# Shaping a minibinder around the cysteine of a peroxiredoxin

A cysteine near the start of a helix marks the site on this target, a thioredoxin-dependent peroxiredoxin. The binder is a helical miniprotein of 76 residues. All structures and binding outcomes here are computed predictions, and none has been measured.

Target sequence: MATTLKAGDKAPDFTAKDQNGKEVSLSDYKGKKVILYFYPKDDTPGCTAESCSFRDNYQSLLGQGFDVIGVSVDDEKSHKKFETKYSLPFTLIADTDHSIVEAYDVWKEKNMYGKKYMGTVRTTFVIDGAGIIEHVIEKVDTAASSQQVLDLVK

Starting binder: GAMLFYELYKSLRQNDDKYEFFYTIFGPSFVRFAKLQYEHIEAGLAPLNPGDYVDFDALSDEQREILREFRREINQ

Computed backbone of the complex, before any changes:
């Protein structure tokens, strides 16, 4: 179920549109540390708590050399509504063709009510300025997502 | 009925994995309509009937499009 990517692996590059229709590549963030977090769906309780935790700590994260990128399979319009509703100050990537969730190996078969379906496994990657994965957080604490990262990178 | 969609969306609001499940299995129009029905009933308005071609004045253009999309799907 969990991603096969691990600390020491090169983070897969991507180019995709953000909530504003702007093309964004992971390689645009060279020289910065990146918190790349994958979540199932915009505007759901866990995804909202996770995003708001990063929002509430965003200036502190920037001051420590981090930027934040959220990824879900929702489209640009959905991301824009999510951003607006919760005043999210960072990039949300619309992975509508699933290429990014597949490259990061977080697009997995799930089972609910006896029915199988594909979905996003909530996972956070901490990526250094050279594009190398430093940490993979598989058991995300959505209410404390920012602190969970900070505890790992002290 | 209308209350089924209301109770469904009420539960979806509380569970990320359940939301993802219904969105994936039944499609975005289904979930969007459930949300619209939930919000309409929460506002104290009469439940929406997707088989009815009459839009209420209170619906936004976006809400009317949600209703049209869902109606199109159930008539397929």
């Amino acid at each position: 179920m969990a991603t096969t990517l691990k600390a020491g692996d090169k983070a897969p590059d991507f180019t995709a549109k953000d909530q504003n229709g702007k093309e964004v590549s992971l390689s645009d963030y060279k020289g910065k540390k990146v918190i790349l977090y994958f979540y199932p769906k915009d505007d759901t309780p866990g995804c909202t708590a996770e995003s708001c935790s990063f929002r509430d700590n965003y200036q502190s994260l920037l001051g420590q050399g981090f930027d934040v990128i959220g990824v879900s399979v929702d489209d640009e319009k959905s991301h824009k509504k999510f951003e607006t509703k919760y005043s999210l100050p960072f990039t949300l990537i619309a992975d509508t063709d699933h290429s990014i969730v597949e490259a990061y190996d977080v697009w997995k078969e799930k089972n609910m009510y006896g029915k199988k379906y594909m979905g996003t496994v909530r996972t956070t990657f901490v990526i250094d300025g050279a594009g190398i994965i430093e940490h993979v957080i598989e058991k995300v604490d959505t209410a404390a997502s920012s602190q969970q990262v900070l505890d790992l990178v002290k | 009925g209308a209350m089924l969609f209301y109770e469904l969306y009420k539960s979806l609001r509380q569970n990320d994995d359940k939301y993802e499940f219904f969105y994936t299995i039944f499609g975005p129009s289904f979930v969007r309509f459930a949300k619209l029905q939930y919000e309409h009933i929460e506002a104290g308005l009469a439940p929406l009937n997707p088989g009815d071609y009459v839009d209420f004045d209170a619906l936004s253009d976006e809400q009317r499009e949600i209703l049209r999309e869902f109606r199109r799907e159930i008539n397929q």

In the starting model, binder helix 2 runs from the pocket around target Cys47 and Arg122 to the strands and loop that carry target Lys110 through Thr120. Each trial edits the best design so far and is compared with it.

## Helix 2 across the site

Trial 1 combines D16I/E20Y, and the predicted verdict is a loss. Binder Asp16 had hydrogen-bonded to target Thr44 and the backbone of Gly46 and Cys47, with a salt bridge to Arg122. Binder Glu20 had paired with target Lys110 and bonded to the Thr120 backbone. The variant cannot be placed reliably, so its contacts are unknown. Removing both carboxylates is the likely cause, and the starting design stays.

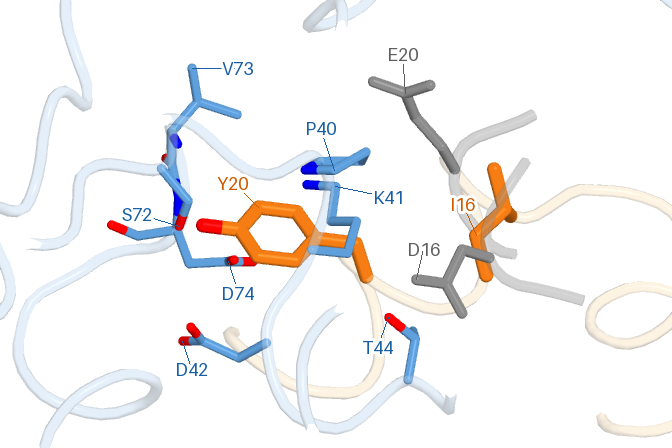
D16I/E20Y laid onto the earlier pose near target Pro40, Lys41 and Thr44, with old side chains gray, new ones orange and target residues blue. Only one of the repeated predictions is pictured each time, with dashes for its possible hydrogen bonds; a bond that most other predictions lack is treated as absent in the text.

In trial 2, introducing Y23F leaves predicted affinity about the same. Either ring rests against target Lys41, which suggests that the hydroxyl adds little at this helix 2 position. The binder keeps Tyr23.

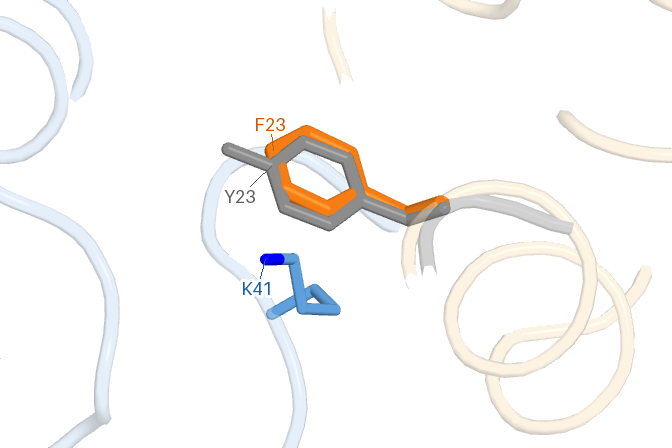
Y23F beside target Lys41.

Predicted affinity after R13K/F21I, trial 3, stands roughly level with that of the best design so far. Binder residue 13, in helix 1, only grazes target Pro45 in either form. Binder Phe21 lay against target Met112, Tyr113, Lys115 and Tyr117, whereas isoleucine reaches just Met112 and Tyr117. Contacts also shift elsewhere, and a new salt bridge from binder Glu62 to target Lys115 may help compensate. Neither edit is kept.

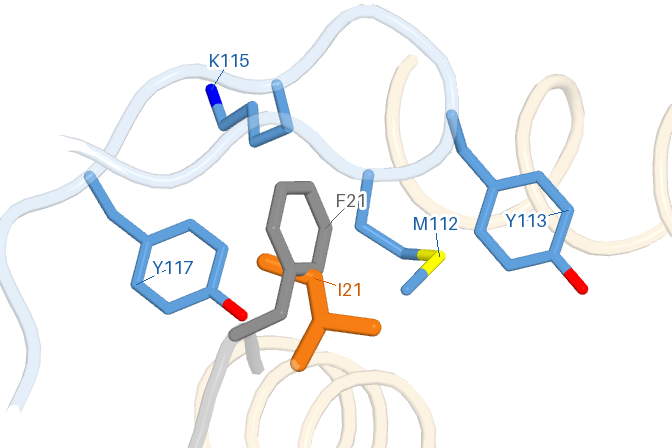
F21I among target Met112, Tyr113, Lys115 and Tyr117.

## Helices 2 and 4 beside target Thr44 and Lys115

After Y19T/E62Y in trial 4, predicted affinity is far higher. In helix 2, the smaller Thr19 keeps tyrosine's contact with target Thr44 and gives up Lys41. In helix 4, residue 62 trades a salt bridge with target Lys81 for packing against target Lys115 and a hydrogen bond to the Lys116 backbone. Binder Glu65 and Ile66 also come to meet target Lys115. Closer seating of helix 4 may explain the gain, though neither edit can be credited alone. Both are carried forward.

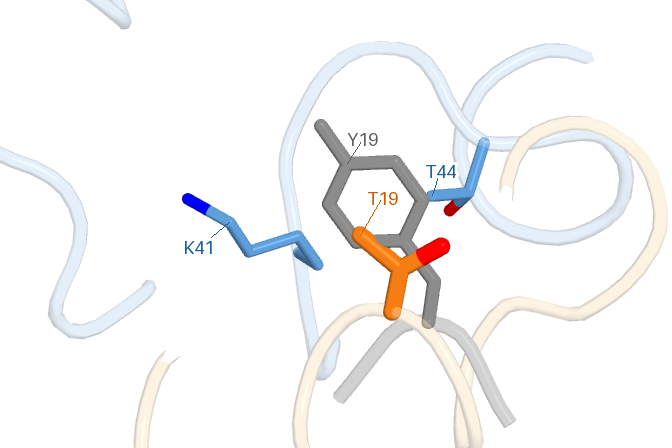
Y19T beside target Lys41 and Thr44.

Trial 5 builds Y62W/E65R on that design and yields the stronger predicted binder. Binder Trp62 still lies against target Lys115 but loses the backbone hydrogen bond. Binder Arg65 gives up glutamate's salt bridge to the same lysine and finds no stable partner. Meanwhile, binder Ile25 reaches target Lys115, and binder Ile66 reaches target Tyr113. That packing may help, but the contacts do not clearly explain the gain. Both edits are kept.

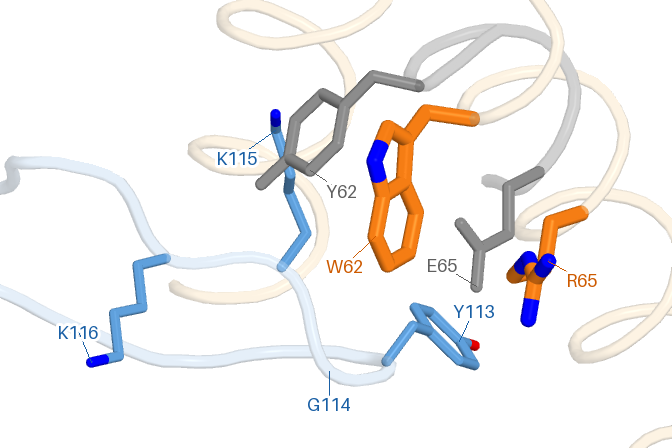
Y62W/E65R near target Tyr113, Gly114, Lys115 and Lys116.

## Helix 3

For L36A, trial 6, the predicted change in binding is essentially none. Neither leucine nor alanine makes a lasting contact with the target from here, so trimming the side chain probably leaves the interface undisturbed. The binder retains Leu36.

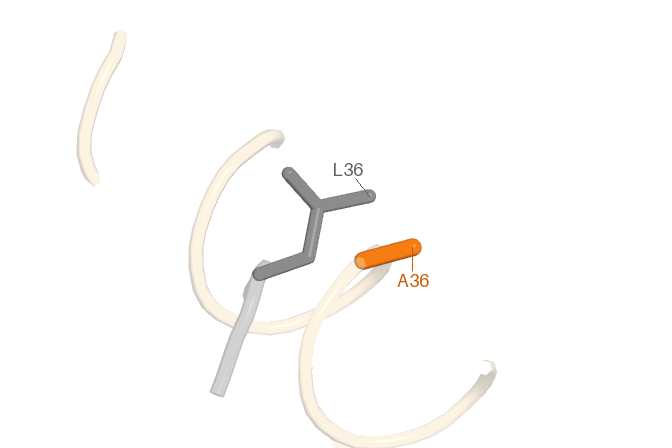
L36A in the binder, with no target residue close enough to be drawn.

## The target's tyrosines and cysteine pocket

Trial 7 tests F22H, and the computed verdict is a large loss. Binder Phe22, in helix 2, had packed against target Tyr113, and with histidine the model finds no dependable placement. Histidine is aromatic too, but smaller and more polar, so this position appears to need a hydrophobic ring. The edit is dropped.

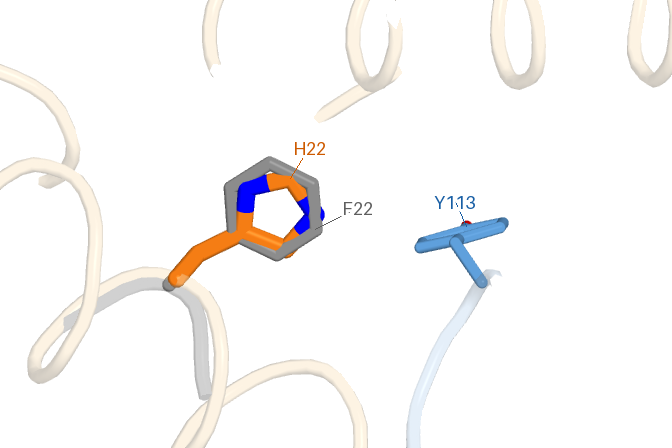
F22H beside target Tyr113.

Introducing E20Y/F70T in trial 8 sharply lowers predicted affinity. Binder Tyr20 touches target Lys41 and Tyr117 but lacks glutamate's links to target Lys110 and the Thr120 backbone. In helix 4, Thr70 only brushes target Tyr113, where phenylalanine had packed. Either the missing charge or the missing ring could be responsible, and neither edit is kept.

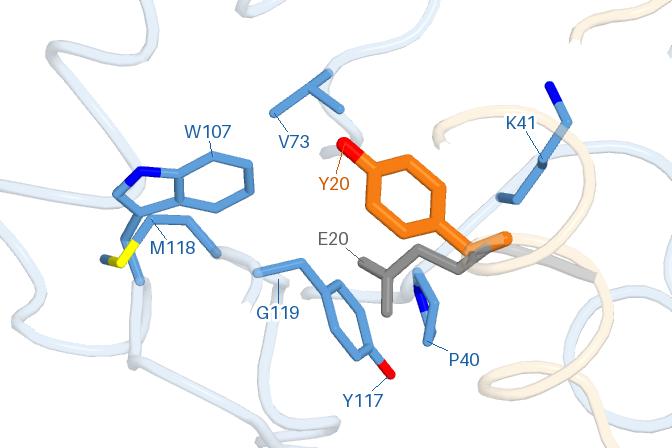
E20Y near target Pro40, Lys41, Tyr117 and Gly119.

Modelled affinity after R13V/D16N, trial 9, stands far below that of the best design so far. Binder Val13 gains packing against target Pro45. Binder Asn16 keeps a hydrogen bond to the backbone of target Gly46, loses those to Thr44 and Cys47, and touches Arg122 without a salt bridge. Asparagine is close to aspartate in shape but neutral, which points to charge, although the pairing leaves that unproven. Both edits are discarded.

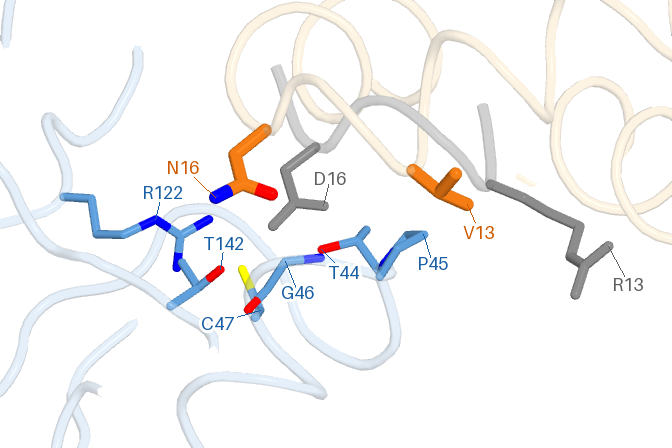
R13V/D16N near target Thr44, Pro45, Gly46, Cys47 and Arg122.

After F21V in trial 10, expected affinity is much lower. Binder Phe21 had spread across target Met112, Tyr113, Lys115 and Tyr117, and the valine variant has no trustworthy pose. Isoleucine was tolerated here in trial 3, so a ring is not always required. Valine may be too short to span this surface, though the surrounding binder has also changed since then. Phe21 stays.

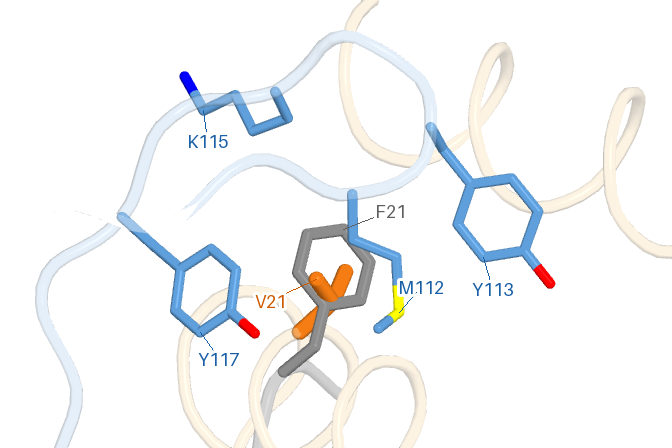
F21V laid onto the earlier pose among target Met112, Tyr113, Lys115 and Tyr117.

The Q14A/D16N variant of trial 11 is predicted to be by far the weaker binder. Alanine removes the glancing contact of binder Gln14 with target Pro45. Binder Asn16 holds only the bond to the backbone of target Gly46, and binder Glu20 loses its packing against target Tyr117 and Gly119. Two large losses with different companion edits make D16N the likely cause. Neither edit is carried forward.

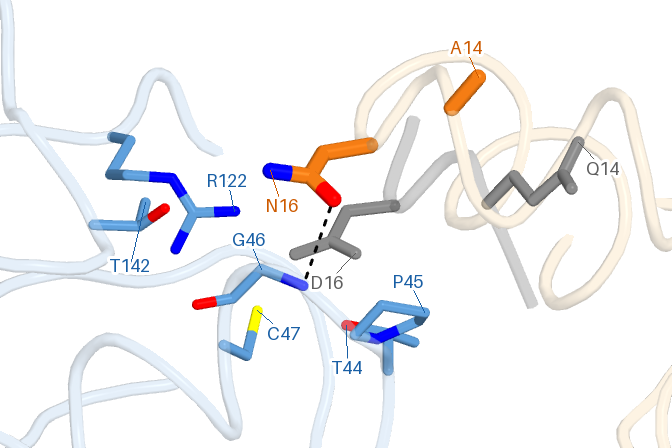
Q14A/D16N near target Thr44, Pro45, Gly46, Cys47 and Arg122.

For N15S/K18M, trial 12, the computed change in binding is negligible. Binder residue 15, in the loop before helix 2, skims target Pro45 either way. Binder Met18 lies against target Met112 as lysine did, suggesting that this contact mainly uses the carbon chain the two have in common. The best design so far is unchanged.

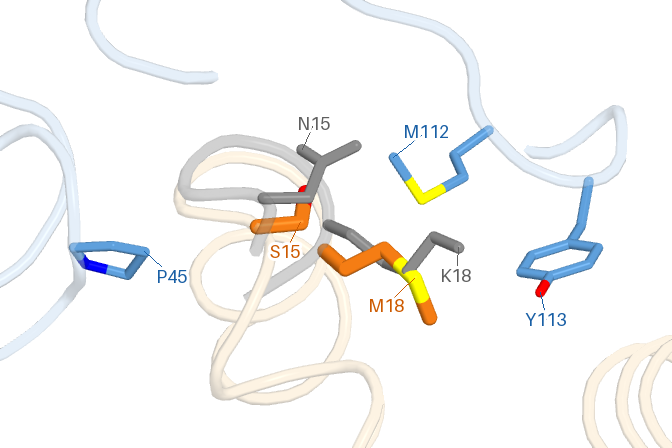
N15S/K18M near target Pro45, Met112 and Tyr113.

Trial 13 makes E20P, and the predicted verdict is a heavy loss. Proline keeps only the contact with target Pro40, giving up the salt bridge to Lys110, the bond to the Thr120 backbone and the packing against Tyr117 and Gly119. Binder Asp16 also loses its hold on target Thr44 and Pro45. Proline lacks a backbone NH and may distort helix 2, so the cost need not reflect charge alone. The binder keeps Glu20.

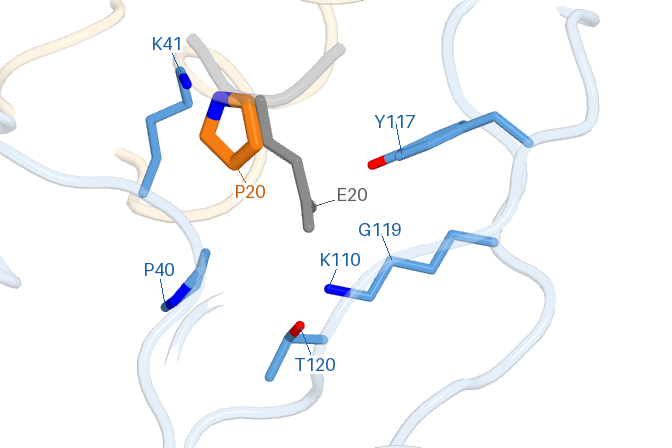
E20P among target Pro40, Lys110, Tyr117, Gly119 and Thr120.

Introducing F22I/E73V in trial 14 greatly reduces expected affinity. Both binder positions had engaged target Tyr113, Phe22 by packing from helix 2 and Glu73 by a hydrogen bond from helix 4. Neither replacement stays in contact, and a new bond from binder Lys18 to that tyrosine apparently cannot compensate. The result fits the preference for phenylalanine in trial 7, though it does not separate the edits. Both are dropped.

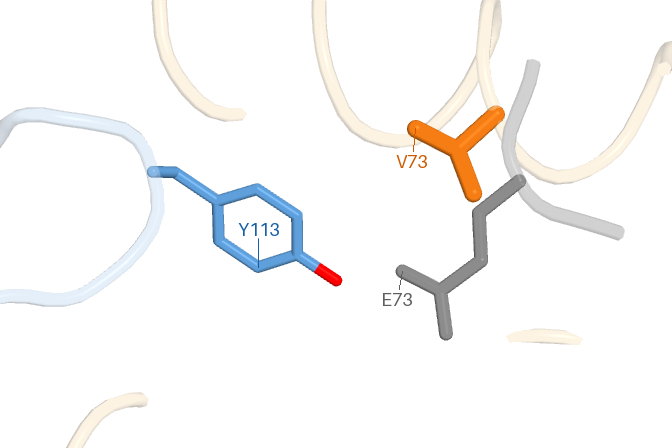
E73V beside target Tyr113.

Predicted affinity after D16S, trial 15, falls below that of the best design so far. The serine still hydrogen-bonds to target Thr44 and the Gly46 backbone, but the bond to Cys47 and the salt bridge to Arg122 are gone. This single edit suggests that a small polar group does only part of the carboxylate's work. Binder Asp16 remains.

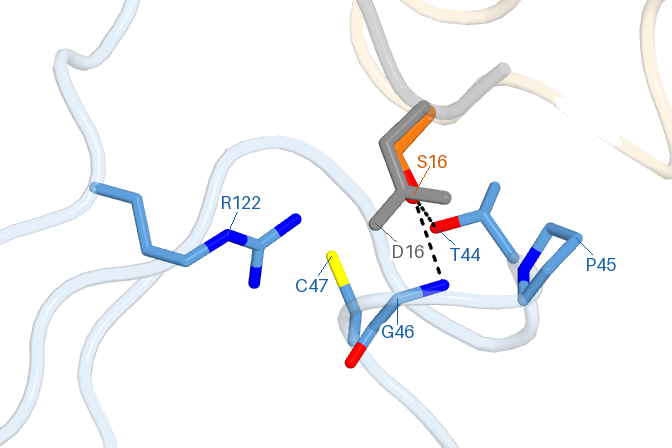
D16S near target Thr44, Gly46, Cys47 and Arg122.

After D16A/F70Q in trial 16, modelled affinity is far lower. Binder Ala16 sits against target Pro40 and Thr44, with no side-chain group able to bond in the pocket. Binder Gln70 replaces ring packing against target Tyr113 with a hydrogen bond. The other variants at position 16 make alanine a likely contributor, but F70Q may share the cost. Neither is kept.

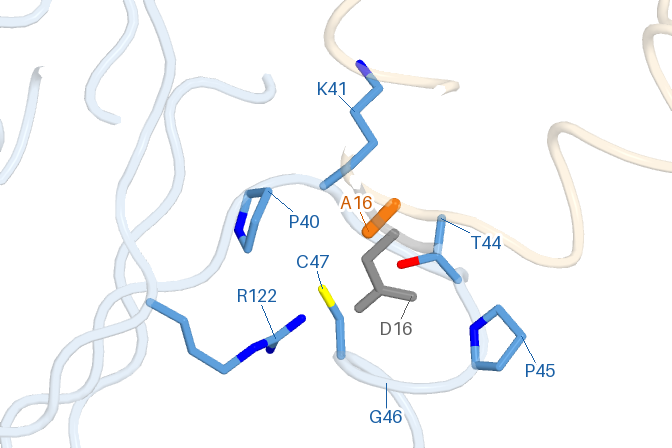
D16A near target Pro40, Thr44, Cys47 and Arg122.

## Helix 4 against target Lys115

Trial 17 builds W62E from the best design so far and gives the stronger predicted binder. Binder Glu62 packs against target Lys115 just as tryptophan did, so the contacts alone do not explain the gain. A negative charge may suit the neighbourhood of that lysine now that binder residue 65 is arginine, although no salt bridge appears. The edit is kept. It restores the residue replaced in trial 4, a reminder that a successful pair does not prove each edit helpful.

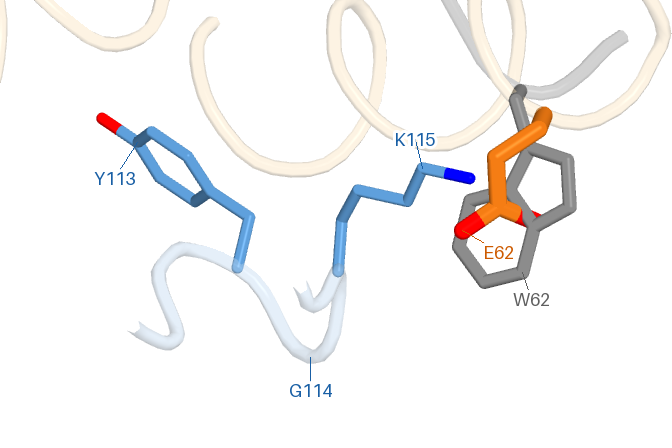
W62E near target Tyr113, Gly114 and Lys115.

## The whole interface

The best design overall comes from trial 17. It differs from the start by Y19T/E65R and is predicted to bind far better, with a confidently modelled interface.

Final binder: GAMLFYELYKSLRQNDDKTEFFYTIFGPSFVRFAKLQYEHIEAGLAPLNPGDYVDFDALSDEQRRILREFRREINQ

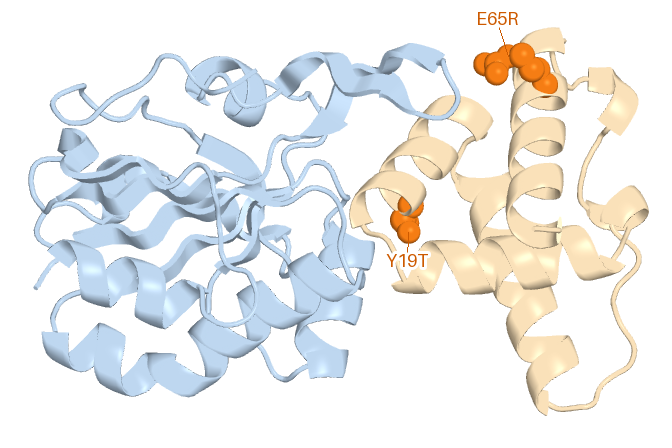
The final complex, with the target pale blue, the binder pale orange and the side chains that differ from the start as orange spheres.

The predictions favor two acidic anchors on binder helix 2: Asp16 for the backbone of target Gly46 and Cys47, along with Thr44 and Arg122, and Glu20 for target Lys110 and the Thr120 backbone. Beside them, they favor substantial hydrophobic side chains, with binder Phe21 spanning target Met112 to Tyr117 and binder Phe22 against target Tyr113.

The preferred design also has the small Thr19 against target Thr44, and helix 4 seated along target Tyr113 and Lys115. There, binder Glu62, Ile66, Glu69 and Phe70 supply packing, while Arg65 bonds to the tyrosine's backbone and Glu73 to its side chain. In this helix, only the preference for glutamate over tryptophan at 62 is isolated by a single edit.

Binder positions 13, 15, 18, 23 and 36 each accept a substitution with little predicted effect. The predictions argue against neutral replacements for Asp16, proline and probably tyrosine at 20, valine at 21, and giving up the phenyl ring at 22.